# Mutational analysis of a nanobody designed against NrdI

The target was the class Ib ribonucleoside-diphosphate reductase assembly flavoprotein NrdI.

Target sequence: MTKEERPMIVYFSGTGQTKRLVEKINNGSFEVMRMKTGNEEIKRPYILITPTYMKGEIPKQVQKFINNNHAPKEVIGTGNRQWGQYFCGASKQIAEMFKIPLIAKIEQSGHFNEVNSIKEYFTTEYKVSY

Starting nanobody, numbered sequentially along the chain: EVQLVESGGGVVQPGGSLRLSCAASGFTFRKYEMSWVRQAPGKGPEWVSSIAAVEANTMYADSVKGRFTISRDNSKNTLYLQMNSLRPEDTALYYCAKDLYGDVEGARSSQGTLVTVSS

Predicted structure:
Amino acid sequence: MTKEERPMIVYFSGTGQTKRLVEKINNGSFEVMRMKTGNEEIKRPYILITPTYMKGEIPKQVQKFINNNHAPKEVIGTGNRQWGQYFCGASKQIAEMFKIPLIAKIEQSGHFNEVNSIKEYFTTEYKVSY
Amino acid sequence: EVQLVESGGGVVQPGGSLRLSCAASGFTFRKYEMSWVRQAPGKGPEWVSSIAAVEANTMYADSVKGRFTISRDNSKNTLYLQMNSLRPEDTALYYCAKDLYGDVEGARSSQGTLVTVSS
């Protein structure tokens, strides 16, 4: 499976935690787009990686992006477990909205075991070699 | 169609252990978050634990942390709950749910398996 045959990774990162997660899981096997404004356009299939704000809020940039583009294939959420039941609420709402898999809810930039499990998932689903 | 079949419940003394299983079919099991929910007699449903498609990604209710362990075997389409150090307040009907998405009240689509903890 080539880089062009894989979905793109599209992510938003406010505080840098989601950016660090993407850096840990991407070895160059995916084309990556960092969402800045939400006005970005995408025509290819993509995996959305998004943080959650406050009590489960979708970041405004992410909301704008998904309103103006086709649905992601699947979603990964990042967040802070101190929010309890609202942890990764943005990615959960997006998954429900589009009836797509929410494949992981990651604390901040991802613990070692979480990162390795994402890599195993990508190896299986997208034939990524690490 | 989605089917979930629970097993492994029973009667156990306080401090004992049980392992619950949930056999899944009718969907791509490995791609979806799976959860355990319980309902004690006369009470509403209570979320217990969840495990994502990324298997190391687990969550637990505070009441069960350190005692219960959720796991999955994607090759067998099976979800597990290892319950240790059981207490009388763990007595409930336990059932599994696919992609719960915060809707505990609508989650039950199966018979469940009864766990009774008493001396």
């Amino acid at each position: 499976m080539t880089k062009e045959e894989r979905p793109m990774i599209v992510y938003f990162s406010g505080t840098g935690q989601t950016k660090r997660l993407v850096e840990k899981i991407n070895n160059g096997s995916f084309e990556v787009m960092r969402m800045k404004t939400g006005n970005e356009e995408i025509k290819r299939p993509y995996i959305l990686i998004t943080p959650t704000y406050m009590k489960g809020e979708i970041p405004k940039q992410v909301q704008k992006f998904i309103n103006n583009n086709h649905a992601p294939k699947e979603v990964i959420g990042t967040g802070n477990r101190q929010w309890g039941q609202y942890f990764c609420g943005a990615s959960k709402q997006i998954a429900e909205m589009f009836k797509i898999p929410l494949i992981a809810k990651i604390e901040q930039s991802g613990h070692f075991n979480e990162v390795n499990s994402i890599k195993e998932y990508f190896t299986t689903e997208y034939k990524v070699s690490y | 169609e989605v089917q979930l079949v629970e097993s492994g419940g029973g009667v156990v003394q306080p401090g004992g252990s049980l392992r619950l299983s949930c056999a899944a079919s009718g969907f791509t099991f490995r791609k979806y978050e799976m959860s355990w929910v319980r309902q004690a007699p006369g009470k509403g449903p209570e979320w217990v634990s969840s495990i994502a498609a990324v298997e190391a990604n687990t969550m637990y209710a505070d009441s069960v942390k350190g005692r219960f362990t959720i796991s999955r075997d994607n090759s067998k389409n099976t979800l597990y709950l290892q319950m240790n150090s059981l207490r009388p307040e763990d007595t409930a009907l336990y059932y599994c749910a696919k992609d719960l998405y915060g809707d505990v009240e609508g989650a039950r689509s199966s018979q469940g398996t009864l766990v009774t903890v008493s001396s």

All structures and binding effects described here, however plausible, were computed rather than measured.

## The CDR2 and CDR3 loops

Binding after V54->I, in the nanobody's CDR2 loop, was predicted to be weaker than that of the starting design, which remained the baseline. Neither sequence could be placed reliably on the target, so no contact accounted for the cost of the added carbon.

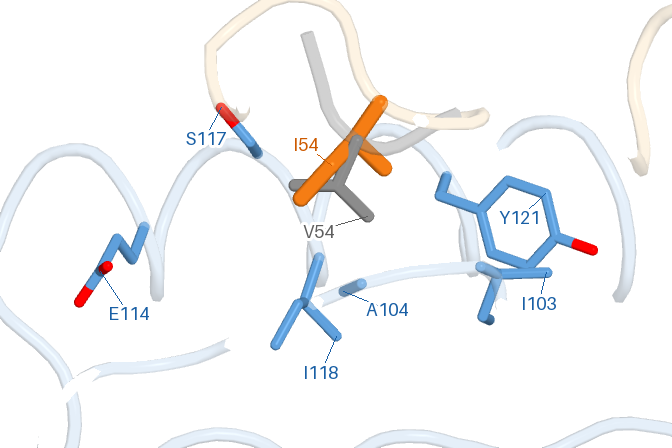
V54->I near target I103, A104 and Y121, with the old side chain in gray, the new one in orange and target residues in blue. Throughout, dashed lines are the polar contacts of just the one model drawn; the text counts only contacts that most of the models share.

After A52->N and V54->I together, the predicted affinity was again lower. This design added a polar amide close to the enlarged hydrophobic side chain, but its position on the target remained too uncertain to interpret.

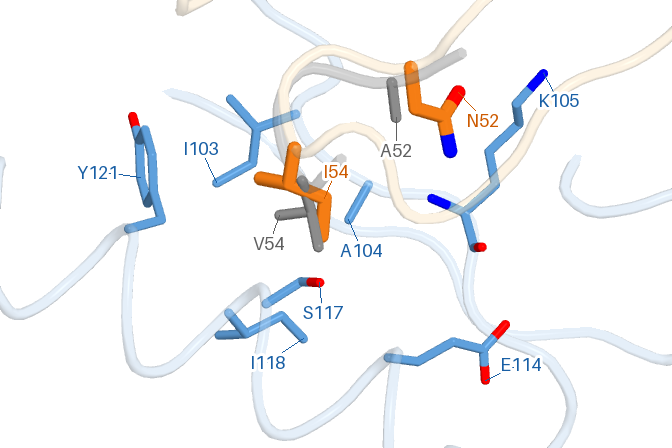
A52->N and V54->I near target I103, A104 and K105.

Against the baseline, Y101->H with D103->N in CDR3 gave stronger predicted binding. A well-defined complex emerged, in which binder H101 rested against target K92 and L102 and hydrogen-bonded to target K105, while binder N103 made no lasting contact. The compact, polar imidazole plausibly suited this site, although removing the neighbouring negative charge may also have mattered. Both mutations entered the baseline.

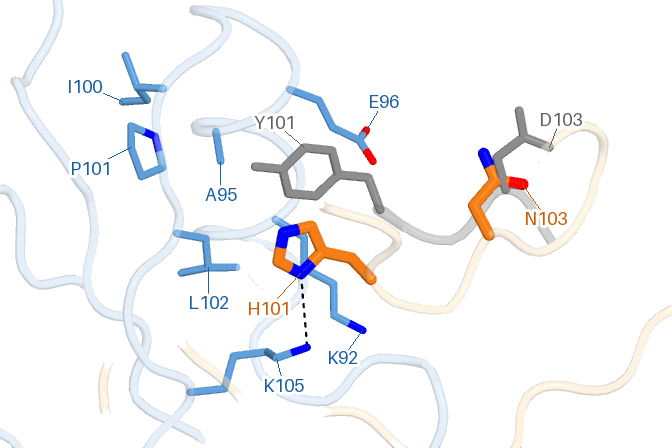
Y101->H and D103->N near target K92, L102 and K105.

What A53->S and E55->H produced was weaker predicted binding. Serine kept alanine's packing and main-chain hydrogen bond with target I103. Histidine, however, only grazed target S117, to which the backbone of binder E55 had been hydrogen-bonded, and binder H101 lost its bond to target K105. These missing bonds probably contributed to the decline.

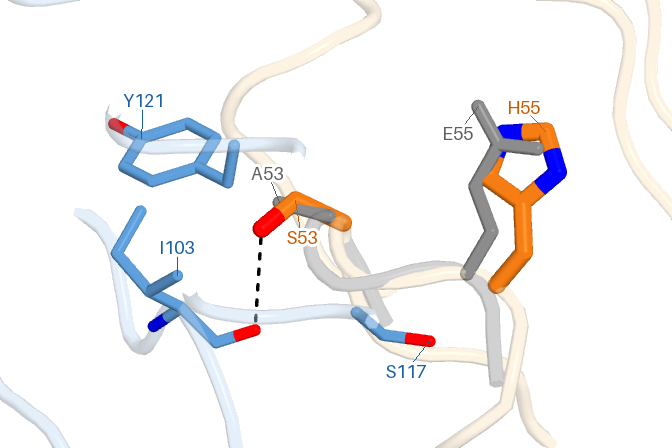
A53->S and E55->H near target I103, S117 and Y121.

## CDR2 and its flanks along the target strand and helix

The modelled interaction between the target and the T58->I variant benefited greatly, and this design became the baseline. Threonine had only brushed target R81, and isoleucine had no steady partner, so direct contacts did not explain the gain. Binder V54 did gain packing on target I103, suggesting an indirect effect on how the loop was seated.

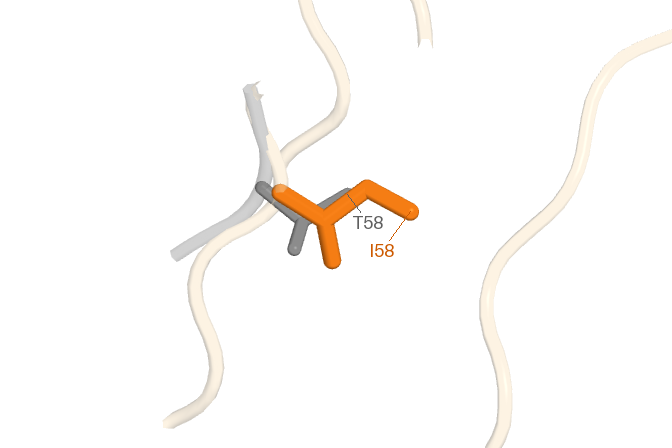
T58->I, with no target residue close enough to be drawn.

Binding after V54->I and E55->Q was computed to be weaker. Isoleucine retained valine's main-chain bond to target I103 and its packing on target A104, S117, I118 and Y121, but no longer packed against I103. Glutamine lost the backbone bond to target S117. Although binder A56 gained contact with target N113, hydrogen bonds from binder K31 to target Y121 and from binder N57 to target E114 disappeared. Neither mutation could be blamed alone.

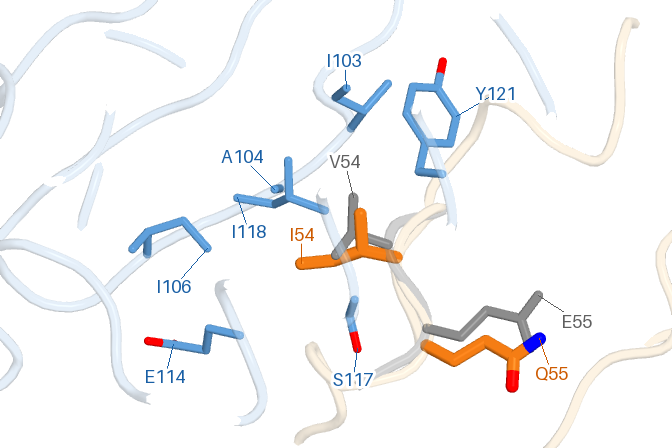
V54->I and E55->Q near target I103, S117 and Y121.

After A52->G and V54->I, the predicted affinity was higher, and both were carried forward. Glycine gave up alanine's marginal contacts with target I103 and A104. Isoleucine lay against target A104 on the strand and S117, I118 and Y121 on the helix, without valine's contacts to target I103. Binder K31 and A56 gained packing on target E125 and N113, respectively, although binder K31 and E55 each lost a hydrogen bond. Since V54->I had previously appeared only in poorer designs, glycine may have given the loop the freedom to accommodate it.

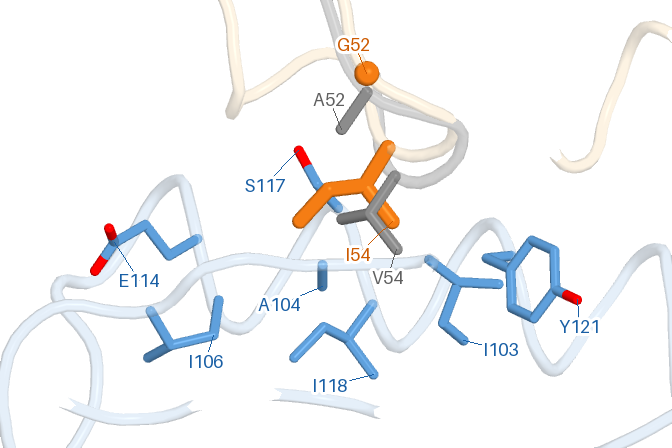
A52->G and V54->I near target A104, S117, I118 and Y121.

Compared with this baseline, the double reversion I54->V and H101->Y was predicted to bind more weakly. Valine recovered the main-chain bond to target I103 but no longer reached target Y121. Tyrosine kept contact with target L102 while losing the packing on target K92 and the bond to K105. The restored bond apparently could not offset these losses.

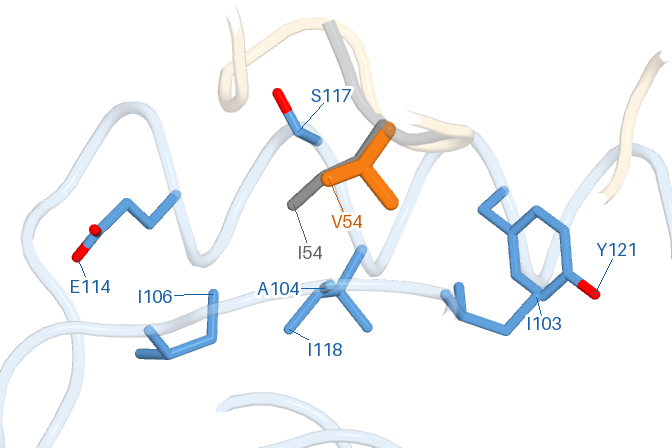
I54->V near target I103, I118 and Y121.

What N57->Q produced was far weaker predicted binding. Asparagine had lain against target K105 and hydrogen-bonded to its backbone, whereas glutamine met target R81 instead. Nearby packing also shifted, with binder I54 leaving target S117 and binder A56 leaving target N113. Because the amide was conserved, the likely cause was the extra methylene, which would carry it out of register with the strand.

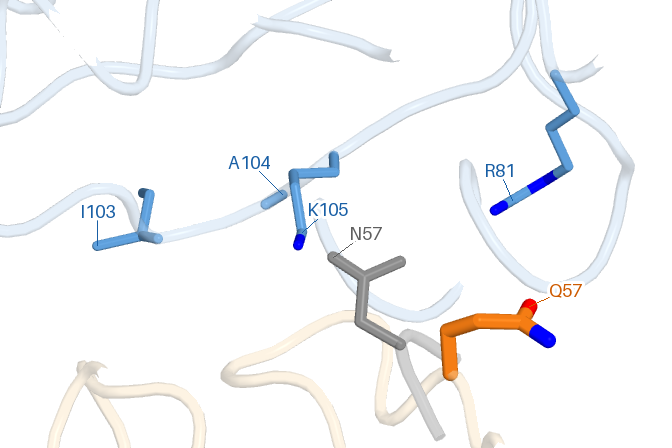
N57->Q near target R81, A104 and K105.

The predicted interaction with the I54->L variant suffered severely. Where isoleucine had spanned the target's strand and helix, leucine left the nanobody without a dependable binding orientation. The two are equal in size and similarly hydrophobic, so shape probably mattered: isoleucine, like valine, branches at the β-carbon, and leucine one carbon further out.

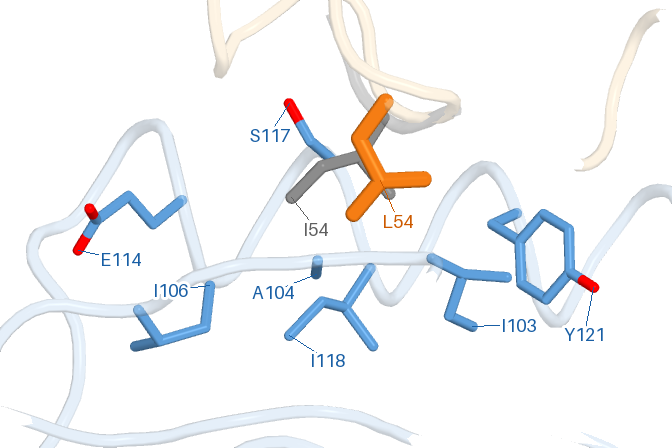
I54->L near target A104, I118 and Y121.

## CDR1 and the CDR2 contact surface

Binding after K31->V in CDR1 and A56->H in CDR2 was predicted to be much weaker. Valine packed against target P101, I103 and Y121 but could not replace lysine's salt bridges to target E74 and E125. Alanine had fitted against target N113 and E114 with its backbone bonded to target S117, which the bulkier histidine merely skimmed. Binder H101 also lost its bond to target K105. Lost charge pairing and crowding at the helix could both have contributed.

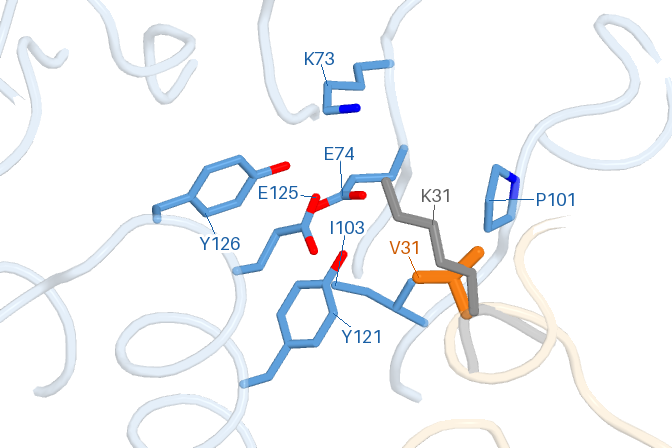
K31->V near target E74, P101, Y121 and E125.

After I54->G and N57->L, the computed affinity was far lower, and the complex was no longer well defined. Glycine removed the side chain that had lain between target A104 and Y121, while leucine lacked the amide that had bonded to the backbone of target K105. Either loss might have been sufficient.

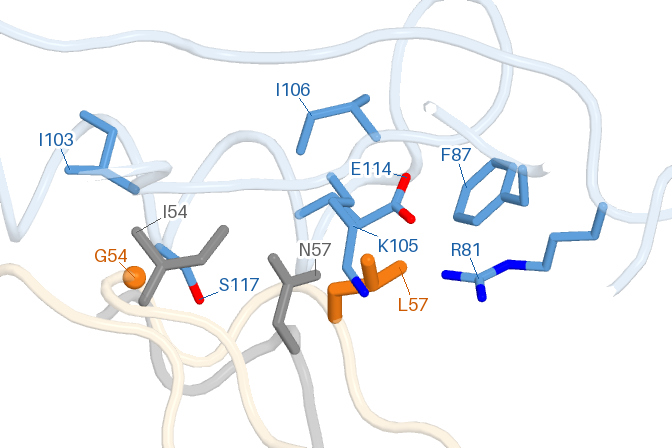
I54->G and N57->L near target I103, K105 and S117.

Relative to the baseline, N57->D gave weaker predicted binding. Aspartate preserved both the packing on target K105 and the bond to its backbone, but placed a negative charge near target E114. Repulsion within an otherwise intact geometry would explain why the penalty was milder than with glutamine.

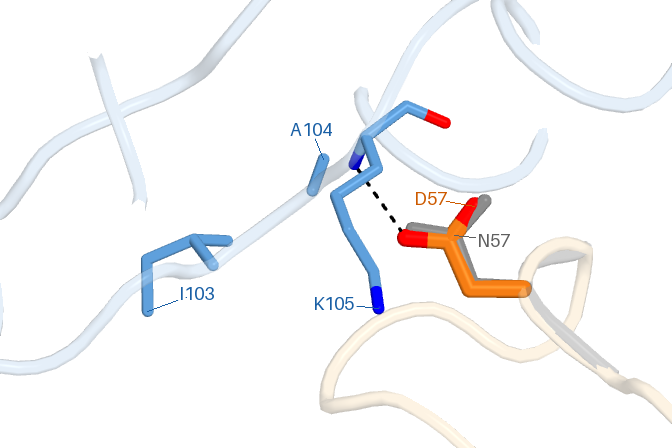
N57->D near target I103, A104 and K105.

What K31->H and E55->Y produced was essentially unaltered predicted binding, and the baseline was retained. Histidine exchanged lysine's salt bridges for a hydrogen bond to target E125, packed against target P101 and Y121, and avoided the like charge of target K73. Tyrosine lay against target S117 and E120, where glutamate had made little contact, and binder R30 gained packing on target E125. Gains and losses may have cancelled.

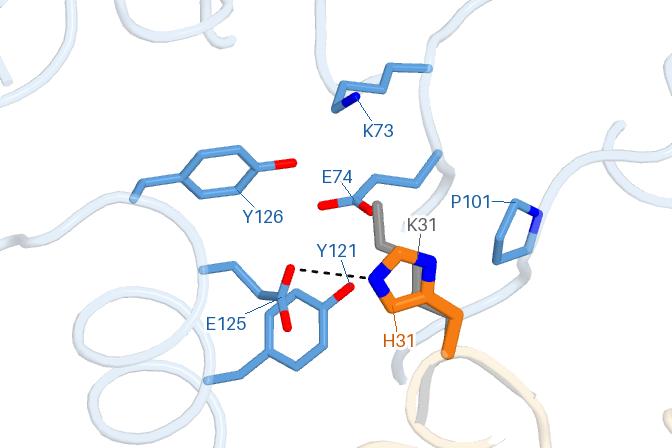
K31->H near target K73, E74, Y121 and E125.

The modelled interaction suffered greatly in the variant carrying R30->K and A56->N. Lysine maintained arginine's salt bridge to target E125, but asparagine lost all of alanine's contacts with the helix. Neighbouring contacts rearranged, and binder N57 lost its bond to the backbone of target K105. As with histidine, this suggested little room at position 56, although neither replacement was examined alone.

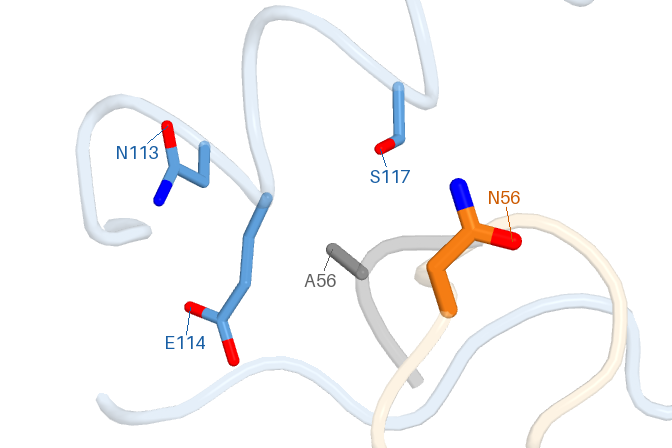
A56->N near target N113, E114 and S117.

Binding after A53->G was predicted to be far weaker. Alanine had rested on target I103, and without its methyl group the nanobody had no reliable placement. Glycine may have both removed a hydrophobic contact and over-loosened a loop that already contained G52.

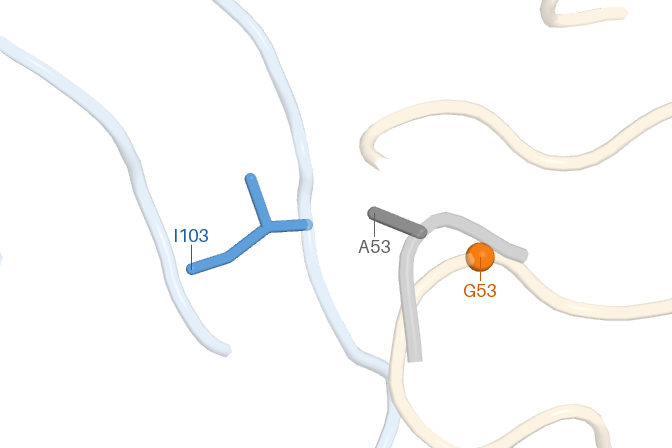
A53->G beside target I103.

After I54->M and E55->N, the expected affinity was much lower, and no convincing complex formed in the prediction. Binder E55 had scarcely touched the target, so the likelier cause was the exchange of a well-packed isoleucine for flexible, unbranched methionine, though the paired mutations left this uncertain.

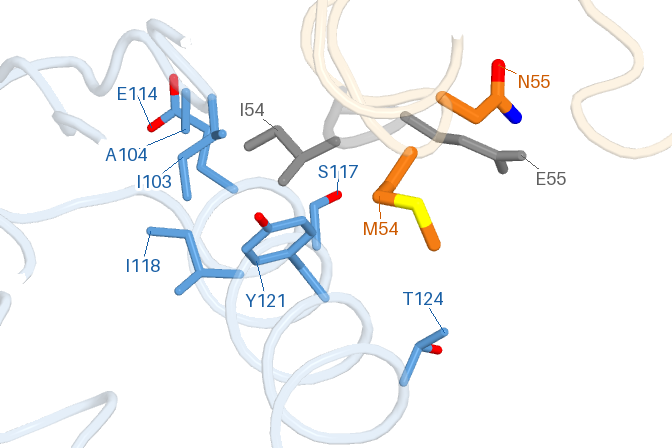
I54->M and E55->N near target A104, S117 and Y121.

Set against the baseline, Y32->K in CDR1 gave far weaker predicted binding. Tyrosine had lain against target P101, whereas lysine found no stable partner, and binder H101 lost its bond to target K105. Aromatic rings pack well on proline, and a flexible, charged chain was probably a poor substitute.

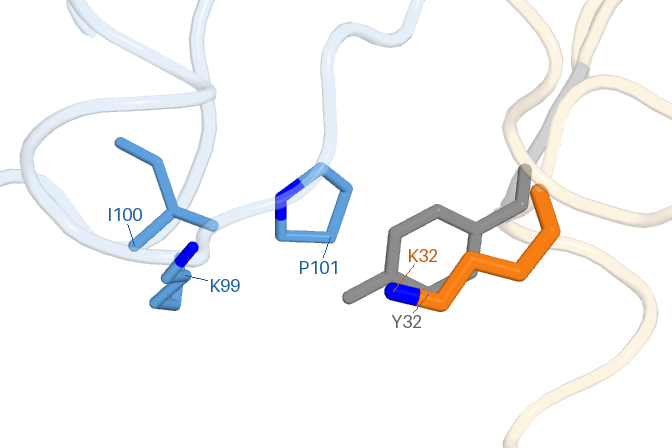
Y32->K near target K99, I100 and P101.

## The interface as a whole

The best design carried A52->G, V54->I, T58->I, Y101->H and D103->N. It was predicted to bind far better than the starting nanobody, through a confidently modelled interface.

Final sequence: EVQLVESGGGVVQPGGSLRLSCAASGFTFRKYEMSWVRQAPGKGPEWVSSIGAIEANIMYADSVKGRFTISRDNSKNTLYLQMNSLRPEDTALYYCAKDLHGNVEGARSSQGTLVTVSS

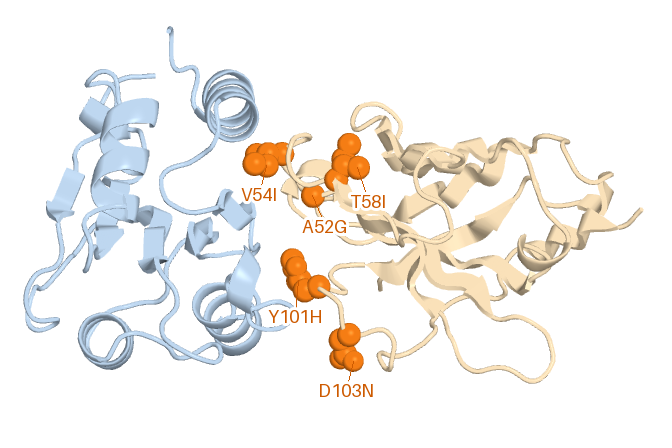
The final complex, with the target in pale blue, the binder in pale orange and side chains that differ from the start as orange spheres.

The predictions favoured a closely fitted CDR2 against the target's I103–K105 segment and adjacent helix. On the binder, this meant alanine at 53, a β-branched hydrophobic residue at 54 (best as isoleucine alongside G52), a small residue at 56, and a short, neutral amide at 57. Isoleucine at 58 helped without steady target contact.

Around this core, the preferred design paired binder R30 and K31 with target E125, binder K31 also with target E74, and binder E33 with target K105, although histidine at 31 was tolerated together with tyrosine at 55. It kept an aromatic ring at 32 against target P101, and histidine at 101 bonded to target K105. The predictions disfavoured glycine at 53, leucine at 54, extra length or negative charge at 57, and lysine at 32. Paired mutations argued more tentatively against glycine or methionine at 54, bulk at 56 and tyrosine at 101.